Q: The target is ESAT-6-like protein, with this sequence: MSDVIRLTPAELRDVARQYDTESGNIYDLLTRLDGMSSHLQDVWEGASSQAFAQQYQELRPSFDRMAALLNEVSMQLANSAQVLEDTDRQIASQIRG

The starting binder is: MSFEELKKAASKGDFKEFLEELIKLLEILLKFFKENPGEMDPDEKEFAENMEKFLEEATEFMKEN

Here is the predicted structure of the unmutated complex.
């Protein structure tokens, strides 16, 4: 446990920014997928189109929840980085002072 | 969805575009889950595993078509 490589505040912020960007990409993709699914129902007639659209709609809430989880982890990483920096500055100030 | 239904859909460019965007979405989510396995409950883990299998099948389908 104590031998696990630990992330620096800078590394935590890098991952947090990456996850924030990816969360935005997911919401953009979902917006496009929503439109494409609606368009396919208009132009692709038959039972296959209806079954596919229904399947996508059933999955849609799970995609949304997972994008929210990604954003939440991003915020947790950014907060952790800030706490570590604040703690390090406090310790350094006490030693140097 | 059956193999014959997928073949019919594959002749439609709009369906292939939809699959391409869905593949991008799944790749992002699966990467996140690989990096953060403790953030998932059991239902989310099962969903991710099913989506990983779907991604493999969809990717092979797109290569062949």
């Amino acid at each position: 446990m104590s031998d696990v490589i630990r992330l620096t505040p800078a590394e935590l912020r890098d991952v947090a920014r990456q996850y924030d960007t990816e969360s935005g990409n997911i919401y953009d993709l979902l917006t496009r997928l929503d439109g494409m699914s609606s368009h396919l129902q208009d132009v692709w007639e038959g039972a296959s189109s209806q079954a596919f659209a229904q399947q996508y709609q059933e999955l849609r809430p799970s995609f949304d929840r997972m994008a929210a989880l990604l954003n939440e982890v991003s915020m947790q990483l950014a907060n952790s980085a800030q706490v570590l920096e604040d703690t390090d500055r406090q310790i350094a100030s006490q030693i140097r002072g | 969805m059956s193999f014959e239904e997928l073949k019919k859909a594959a002749s439609k460019g709009d369906f292939k575009e939809f699959l391409e965007e869905l593949i991008k979405l799944l790749e992002i989510l699966l990467k996140f889950f690989k990096e953060n396995p403790g953030e998932m409950d059991p239902d989310e883990k099962e969903f991710a595993e099913n989506m990983e299998k779907f991604l493999e099948e969809a990717t092979e389908f797109m290569k062949e078509n």

A: Every structure and outcome here comes from comparing computed models, and none is measured.

Q: Should I worry that F18W might wreck binding?

A: No, predicted binding improves greatly. Position 18, in the binder's first helix, lies against target L33, M36, S37, L40, F52 and Y56. Tryptophan keeps those contacts, reaches A53 and hydrogen-bonds to the backbone of L33. Its larger ring probably fills this mostly hydrophobic patch better, and it has an NH donor that phenylalanine lacks. Binder D14 loses touch with target H39, but the variant becomes the current lead.

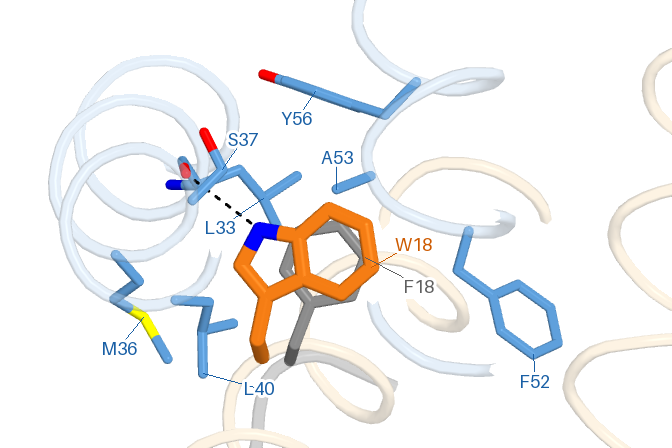
F18W beside target L33, M36, F52 and Y56, with the old side chain gray, the new one orange and target residues blue. Here and below, any dashes link polar atoms that lie close in one sampled model; a bond that most other predictions lack is treated as absent in the text.

Q: Does I28A/K31R/N36D retain, exceed or fall short of the current lead's binding?

A: It falls far short in the prediction. Binder I28 rests against target E22 and I26, which alanine hardly reaches. In the binder's loop, D36 loses the hydrogen bond that asparagine made to target Y19. R31 gains a salt bridge to target E22, apparently too little compensation, though the edits cannot be judged separately.

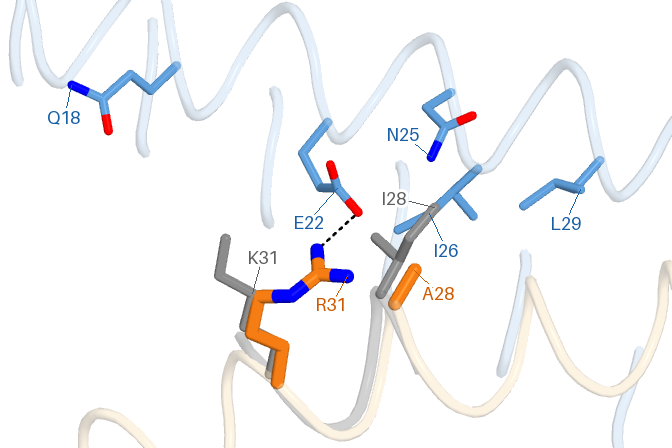
I28A and K31R near target E22, N25 and I26.

Q: Does K12N/F15D/A58M leave binding better or worse?

A: Much worse, as modelled, and the binder has no reliable placement. Binder K12 had no lasting target contact and A58 only grazed target F52, but F15 nestled against target W44, S49 and F52. Putting a charge among those rings is the likeliest cause, although the other edits may contribute.

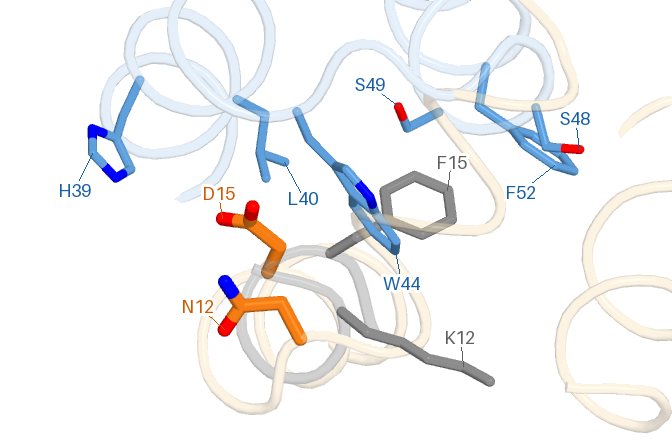
F15D and K12N, laid onto the earlier design's pose, near target W44, S49 and F52.

Q: Is F3Y likely to damage binding?

A: No, it should enhance it, according to the prediction. Position 3 is near the start of the binder's first helix, and neither ring makes a lasting target contact there, so the contacts don't explain the gain. Y3 joins W18 in the current lead.

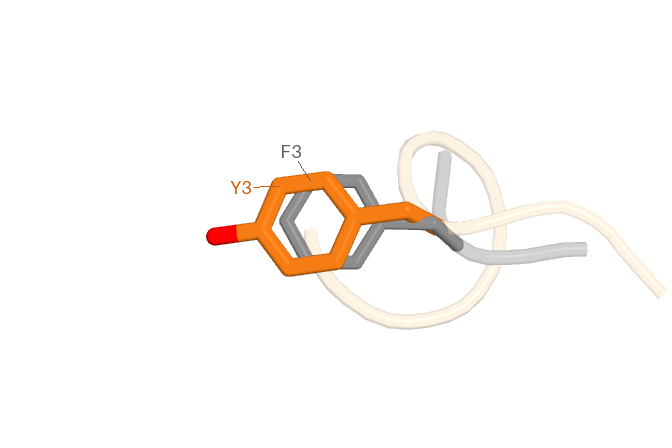
F3Y, with no target residue close enough to be drawn.

Q: How does F15N compare with the current lead?

A: Its predicted binding falls far short, with no dependable bound arrangement. This time the binder's ring against target W44, S49 and F52 is removed on its own. A neutral polar replacement is enough to do the damage, which suggests that the site needs hydrophobic bulk and that charge need not have been the problem with aspartate.

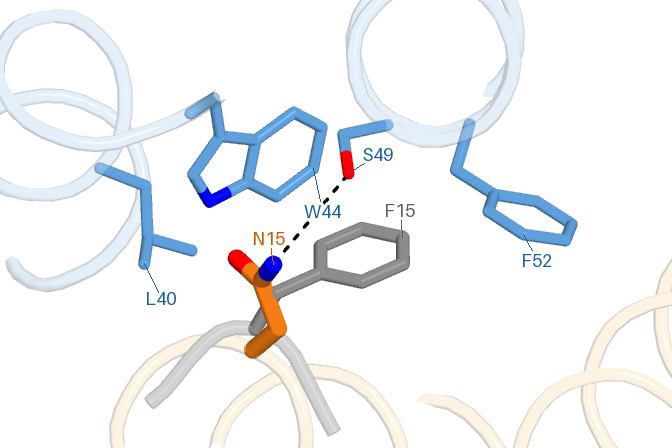
F15N beside target L40, W44, S49 and F52.

Q: Is binding better or worse with E35N?

A: Neither; predicted binding looks about equal. At the end of the binder's first helix, E35 has no persistent target contact in the current lead, and asparagine makes none either. E35 stays.

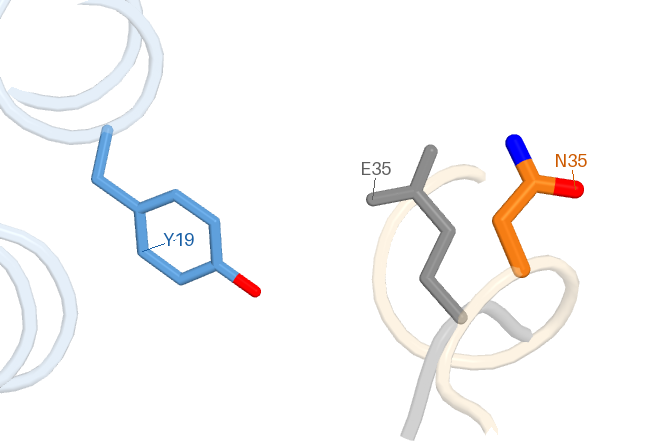
E35N near target Y19.

Q: I'm worried I28F might hurt binding. Should I be?

A: Yes, binding is predicted to worsen sharply. The ring keeps isoleucine's contacts with target E22 and I26 and adds N25. Elsewhere, though, binder E21 and K24 lose target L29, and binder W18 loses target W44. The bulkier side chain may nudge the helix out of place. Together with the alanine variant, this hints that a medium size suits position 28.

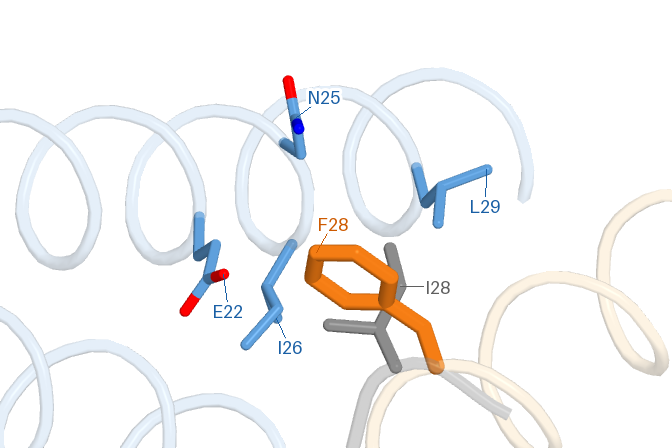
I28F beside target E22, N25, I26 and L29.

Q: Does F61L match, beat or trail the current lead?

A: It is predicted to trail by a wide margin. Late in the binder's second helix, F61 leans on target S48 and F52, while leucine holds on to neither. Leucine is hydrophobic too, so the ring's reach and flat face are probably what count.

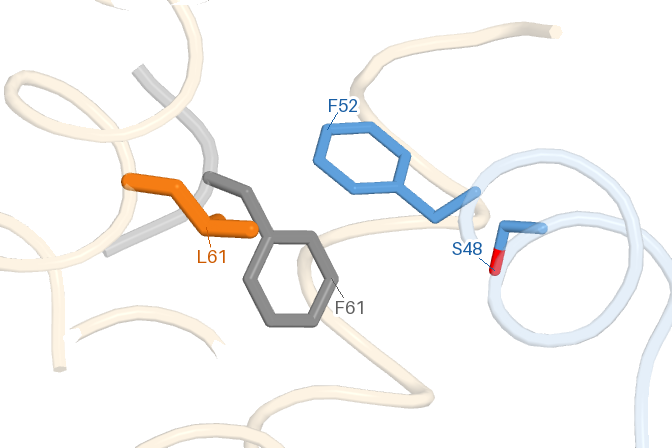
F61L near target S48 and F52.

Q: Would W18I/F33H/F54L bind better or worse?

A: Far worse in the model, which finds no convincing way to seat it. Isoleucine cannot supply binder W18's broad surface or its hydrogen bond to target L33. Histidine puts a polar ring where binder F33 met target M66. Leucine replaces the binder's F54 ring, which lay across target F52, Q55, Y56 and L59. Losing W18 is a strong suspect, but no edit is isolated.

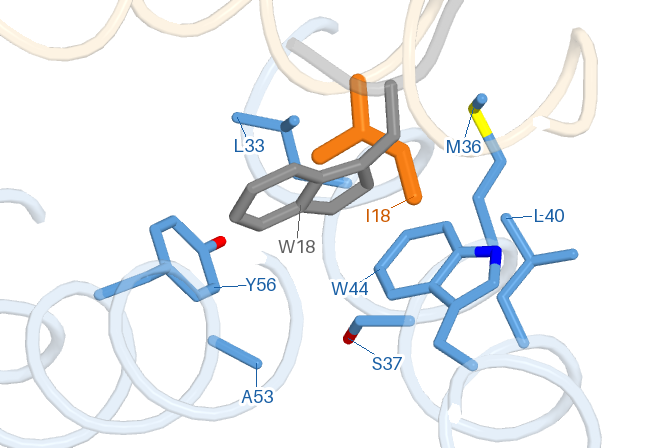
W18I, laid onto the earlier design's pose, near target L33, M36, W44 and Y56.

Q: Could D14A/E21L/E44D spoil binding?

A: It is expected to improve it instead. Binder L21 gives up glutamate's salt bridge to target R32 but lies against that residue as well as L29 and L33, a plausible fit for a nonpolar side chain. A14 keeps the contact with target L40, and D44, in the second helix, forms a salt bridge to target R65 that glutamate was not holding. Binder F32 also gains target V73, while E35 and N36 make added contact with target Y19. The credit can't be divided, and all three edits enter the current lead.

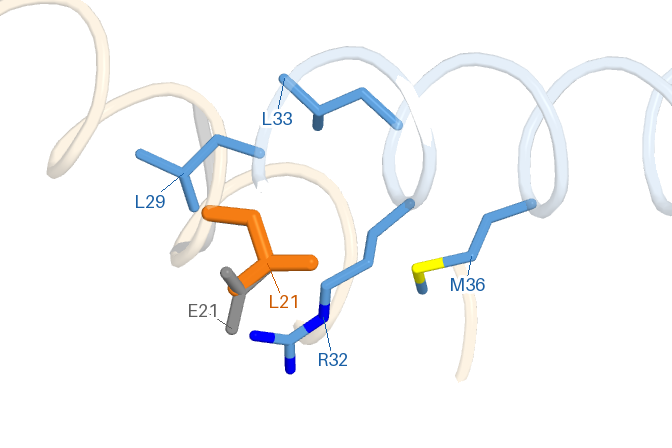
E21L beside target L29, R32, L33 and M36.

Q: Does N50K keep, raise or lower the current lead's binding?

A: It keeps it, by prediction. Asparagine at this second-helix position has no regular target contact, and lysine only brushes target L59, with no salt bridge to show for its charge. The edit isn't kept.

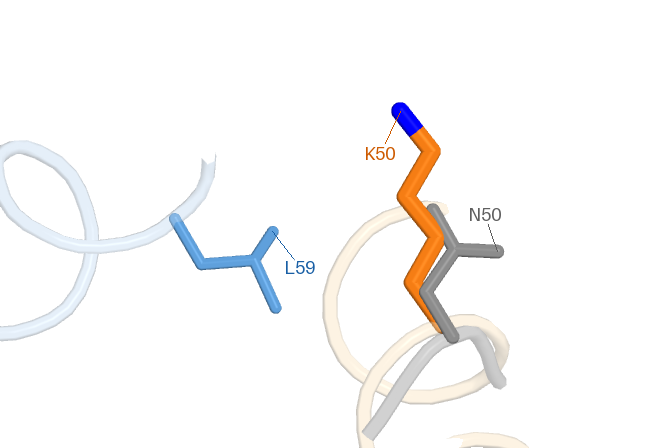
N50K near target L59.

Q: Better or worse with S11H/L26M/F54D?

A: Predicted binding is much worse, and the binder's position becomes uncertain. Binder S11 touched target V43 and hydrogen-bonded to its backbone, and binder L26 met target F63. F54D seems the most disruptive edit, since it puts a carboxylate where a ring covered target F52, Y56 and L59, but that remains an inference.

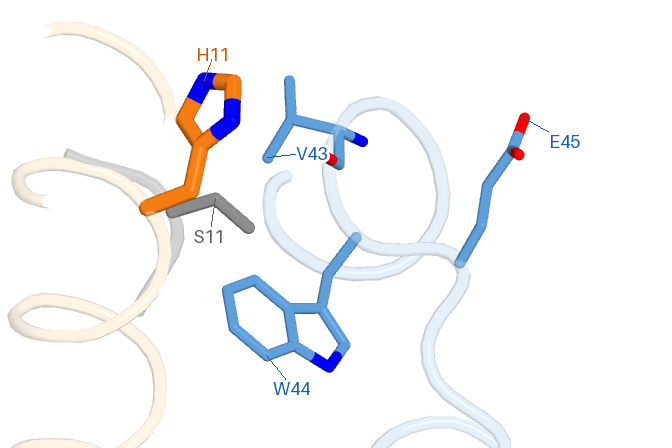
S11H near target V43, W44 and E45.

Q: Is L29V/F47M/F61Y a risk to binding?

A: No, the models favor it. Binder V29 lets go of target I26 but keeps F63 and M66. Binder M47 keeps target S62 and M66 while releasing L59 and F63, and nearby binder M51 picks up L59. Y61 preserves the ring against target S48 and F52, contacts that leucine lost. Smaller side chains at 29 and 47 may let the helices settle better, though no single edit can be credited. This becomes the current lead.

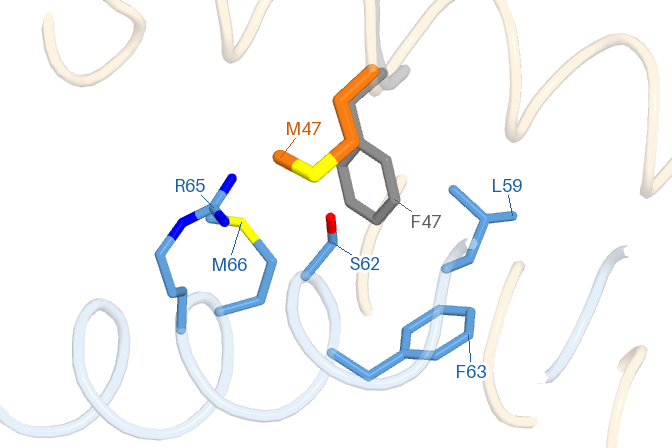
F47M beside target L59, S62, F63 and M66.

Q: Does L25K/E39Q/E57I retain, exceed or fall short of that?

A: It is computed to fall well short. Binder L25 sits among target I26, L33 and F63. Lysine loses L33 and forms a salt bridge to target E22, but bringing a charge into this oily stretch is probably costly. In the binder's loop, Q39 loosens the contact with target V73, while I57 touches target F52 as glutamate did. Binder E35 also loses its hydrogen bond to target Y19. The lysine is the main suspect, without proof.

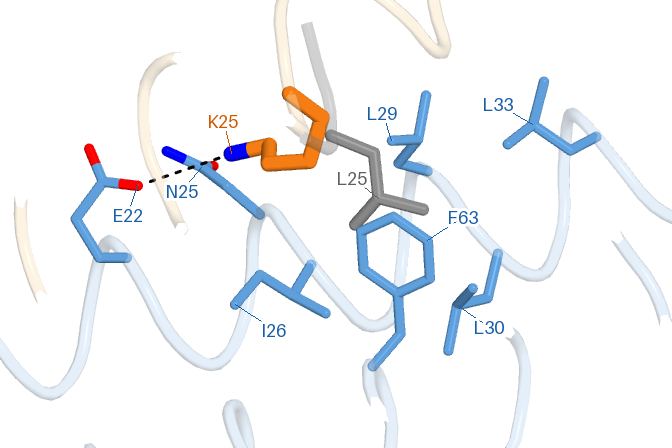
L25K among target E22, I26, L29, L33 and F63.

Q: With L22F, does the binder hold the target more tightly or more loosely than the current lead does?

A: Neither, as far as the prediction goes. Binder L22 touches target Y56, and phenylalanine keeps that and extends to F63. Meanwhile binder F54 loses Y56, so the gain may be offset. Either hydrophobic residue seems to fit, and L22 stays.

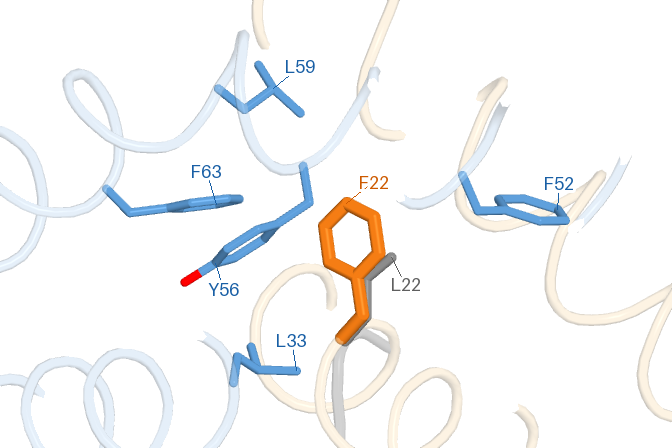
L22F near target F52, Y56, L59 and F63.

Q: Should I fear for binding with E39L/M47Q/F54V?

A: No, it seems to leave predicted binding alone. Binder L39 only skims target L69 and V73, Q47 keeps target S62 but loses M66, and V54 keeps target F52 and Q55 but loses Y56 and L59. New contacts elsewhere, including binder L22 with target F63 and binder F32 with target M66, may compensate. A ring at 54 thus appears dispensable in this combination. The current lead is unchanged.

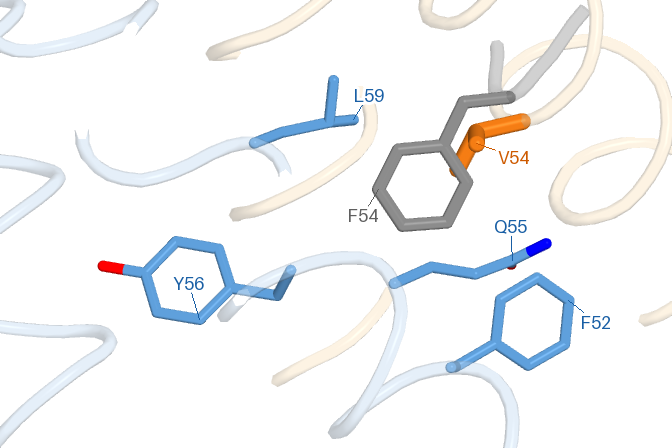
F54V beside target F52, Q55, Y56 and L59.

Q: Where does S11K stand against the current lead?

A: About level in predicted binding. Lysine still touches target V43, but trades serine's hydrogen bond to that backbone for a salt bridge to target E45. The exchange looks even, and it suggests that position 11 has room for a longer side chain. S11 stays.

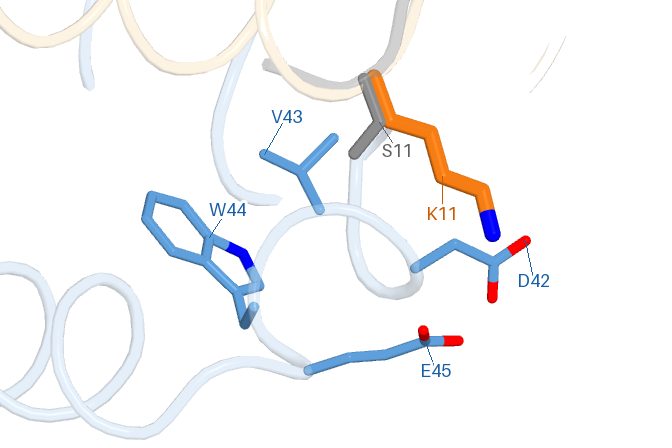
S11K near target V43, W44 and E45.

Q: And is E57D better or worse?

A: Neither; the modelled binding is about the same. Both acidic side chains touch target F52 from the binder's second helix, so shortening this one changes little. E57 stays.

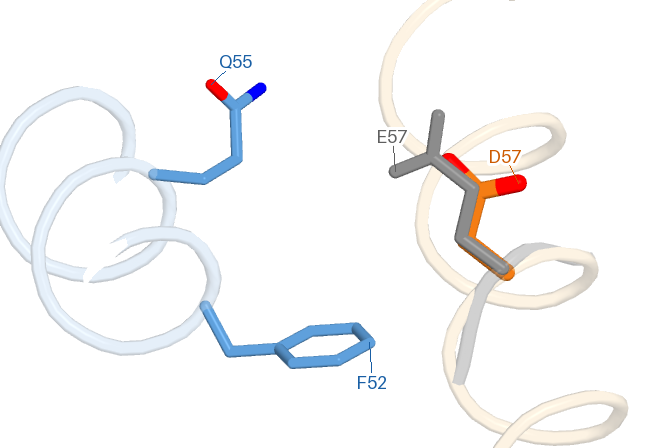
E57D near target F52 and Q55.

Q: Which design is best overall?

A: The one carrying F3Y/D14A/F18W/E21L/L29V/E44D/F47M/F61Y. It is predicted to bind far better than the starting design, with a confidently modelled interface, although the D44 salt bridge does not persist in it.

Its sequence is: MSYEELKKAASKGAFKEWLELLIKLLEIVLKFFKENPGEMDPDDKEMAENMEKFLEEATEYMKEN

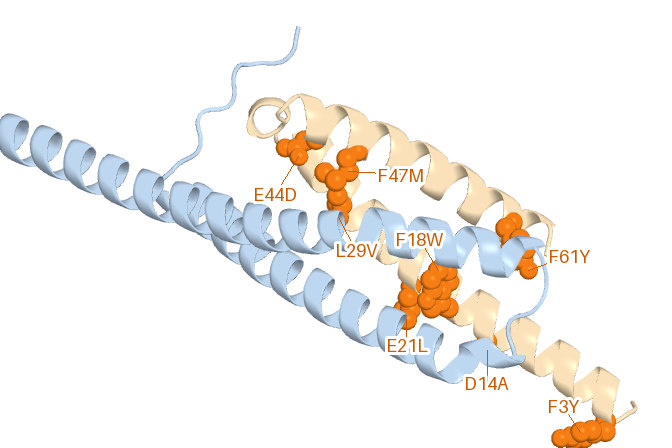
The whole final complex, with the target pale blue, the binder pale orange and side chains that differ from the start as orange spheres.

Q: What does this target want from a binder?

A: The predictions favor a long hydrophobic face with well-placed rings. The clearest cases are binder F15 against target W44 and F52, tryptophan at 18 with its hydrogen bond to the backbone of target L33, and phenylalanine or tyrosine at 61 against target S48 and F52.

Along the middle, they favor medium aliphatic side chains at binder 21, 25, 28 and 29, facing target I26, L29, L33 and F63, and accommodate methionine at 47 by target M66. Much of that evidence comes from combined edits. Farther along, the best model has binder F32 against target Y19, L69, L70 and V73, with binder E35 and N36 hydrogen-bonding to Y19. Binder positions 11, 22, 35, 50 and 57 tolerate the single edits tried.

The predictions argue against a small polar residue at 15, a bulky ring at 28 and leucine at 61, and less directly against charges at 25 or 54. A new salt bridge is no guarantee of better predicted binding, especially when it comes at the cost of hydrophobic fit.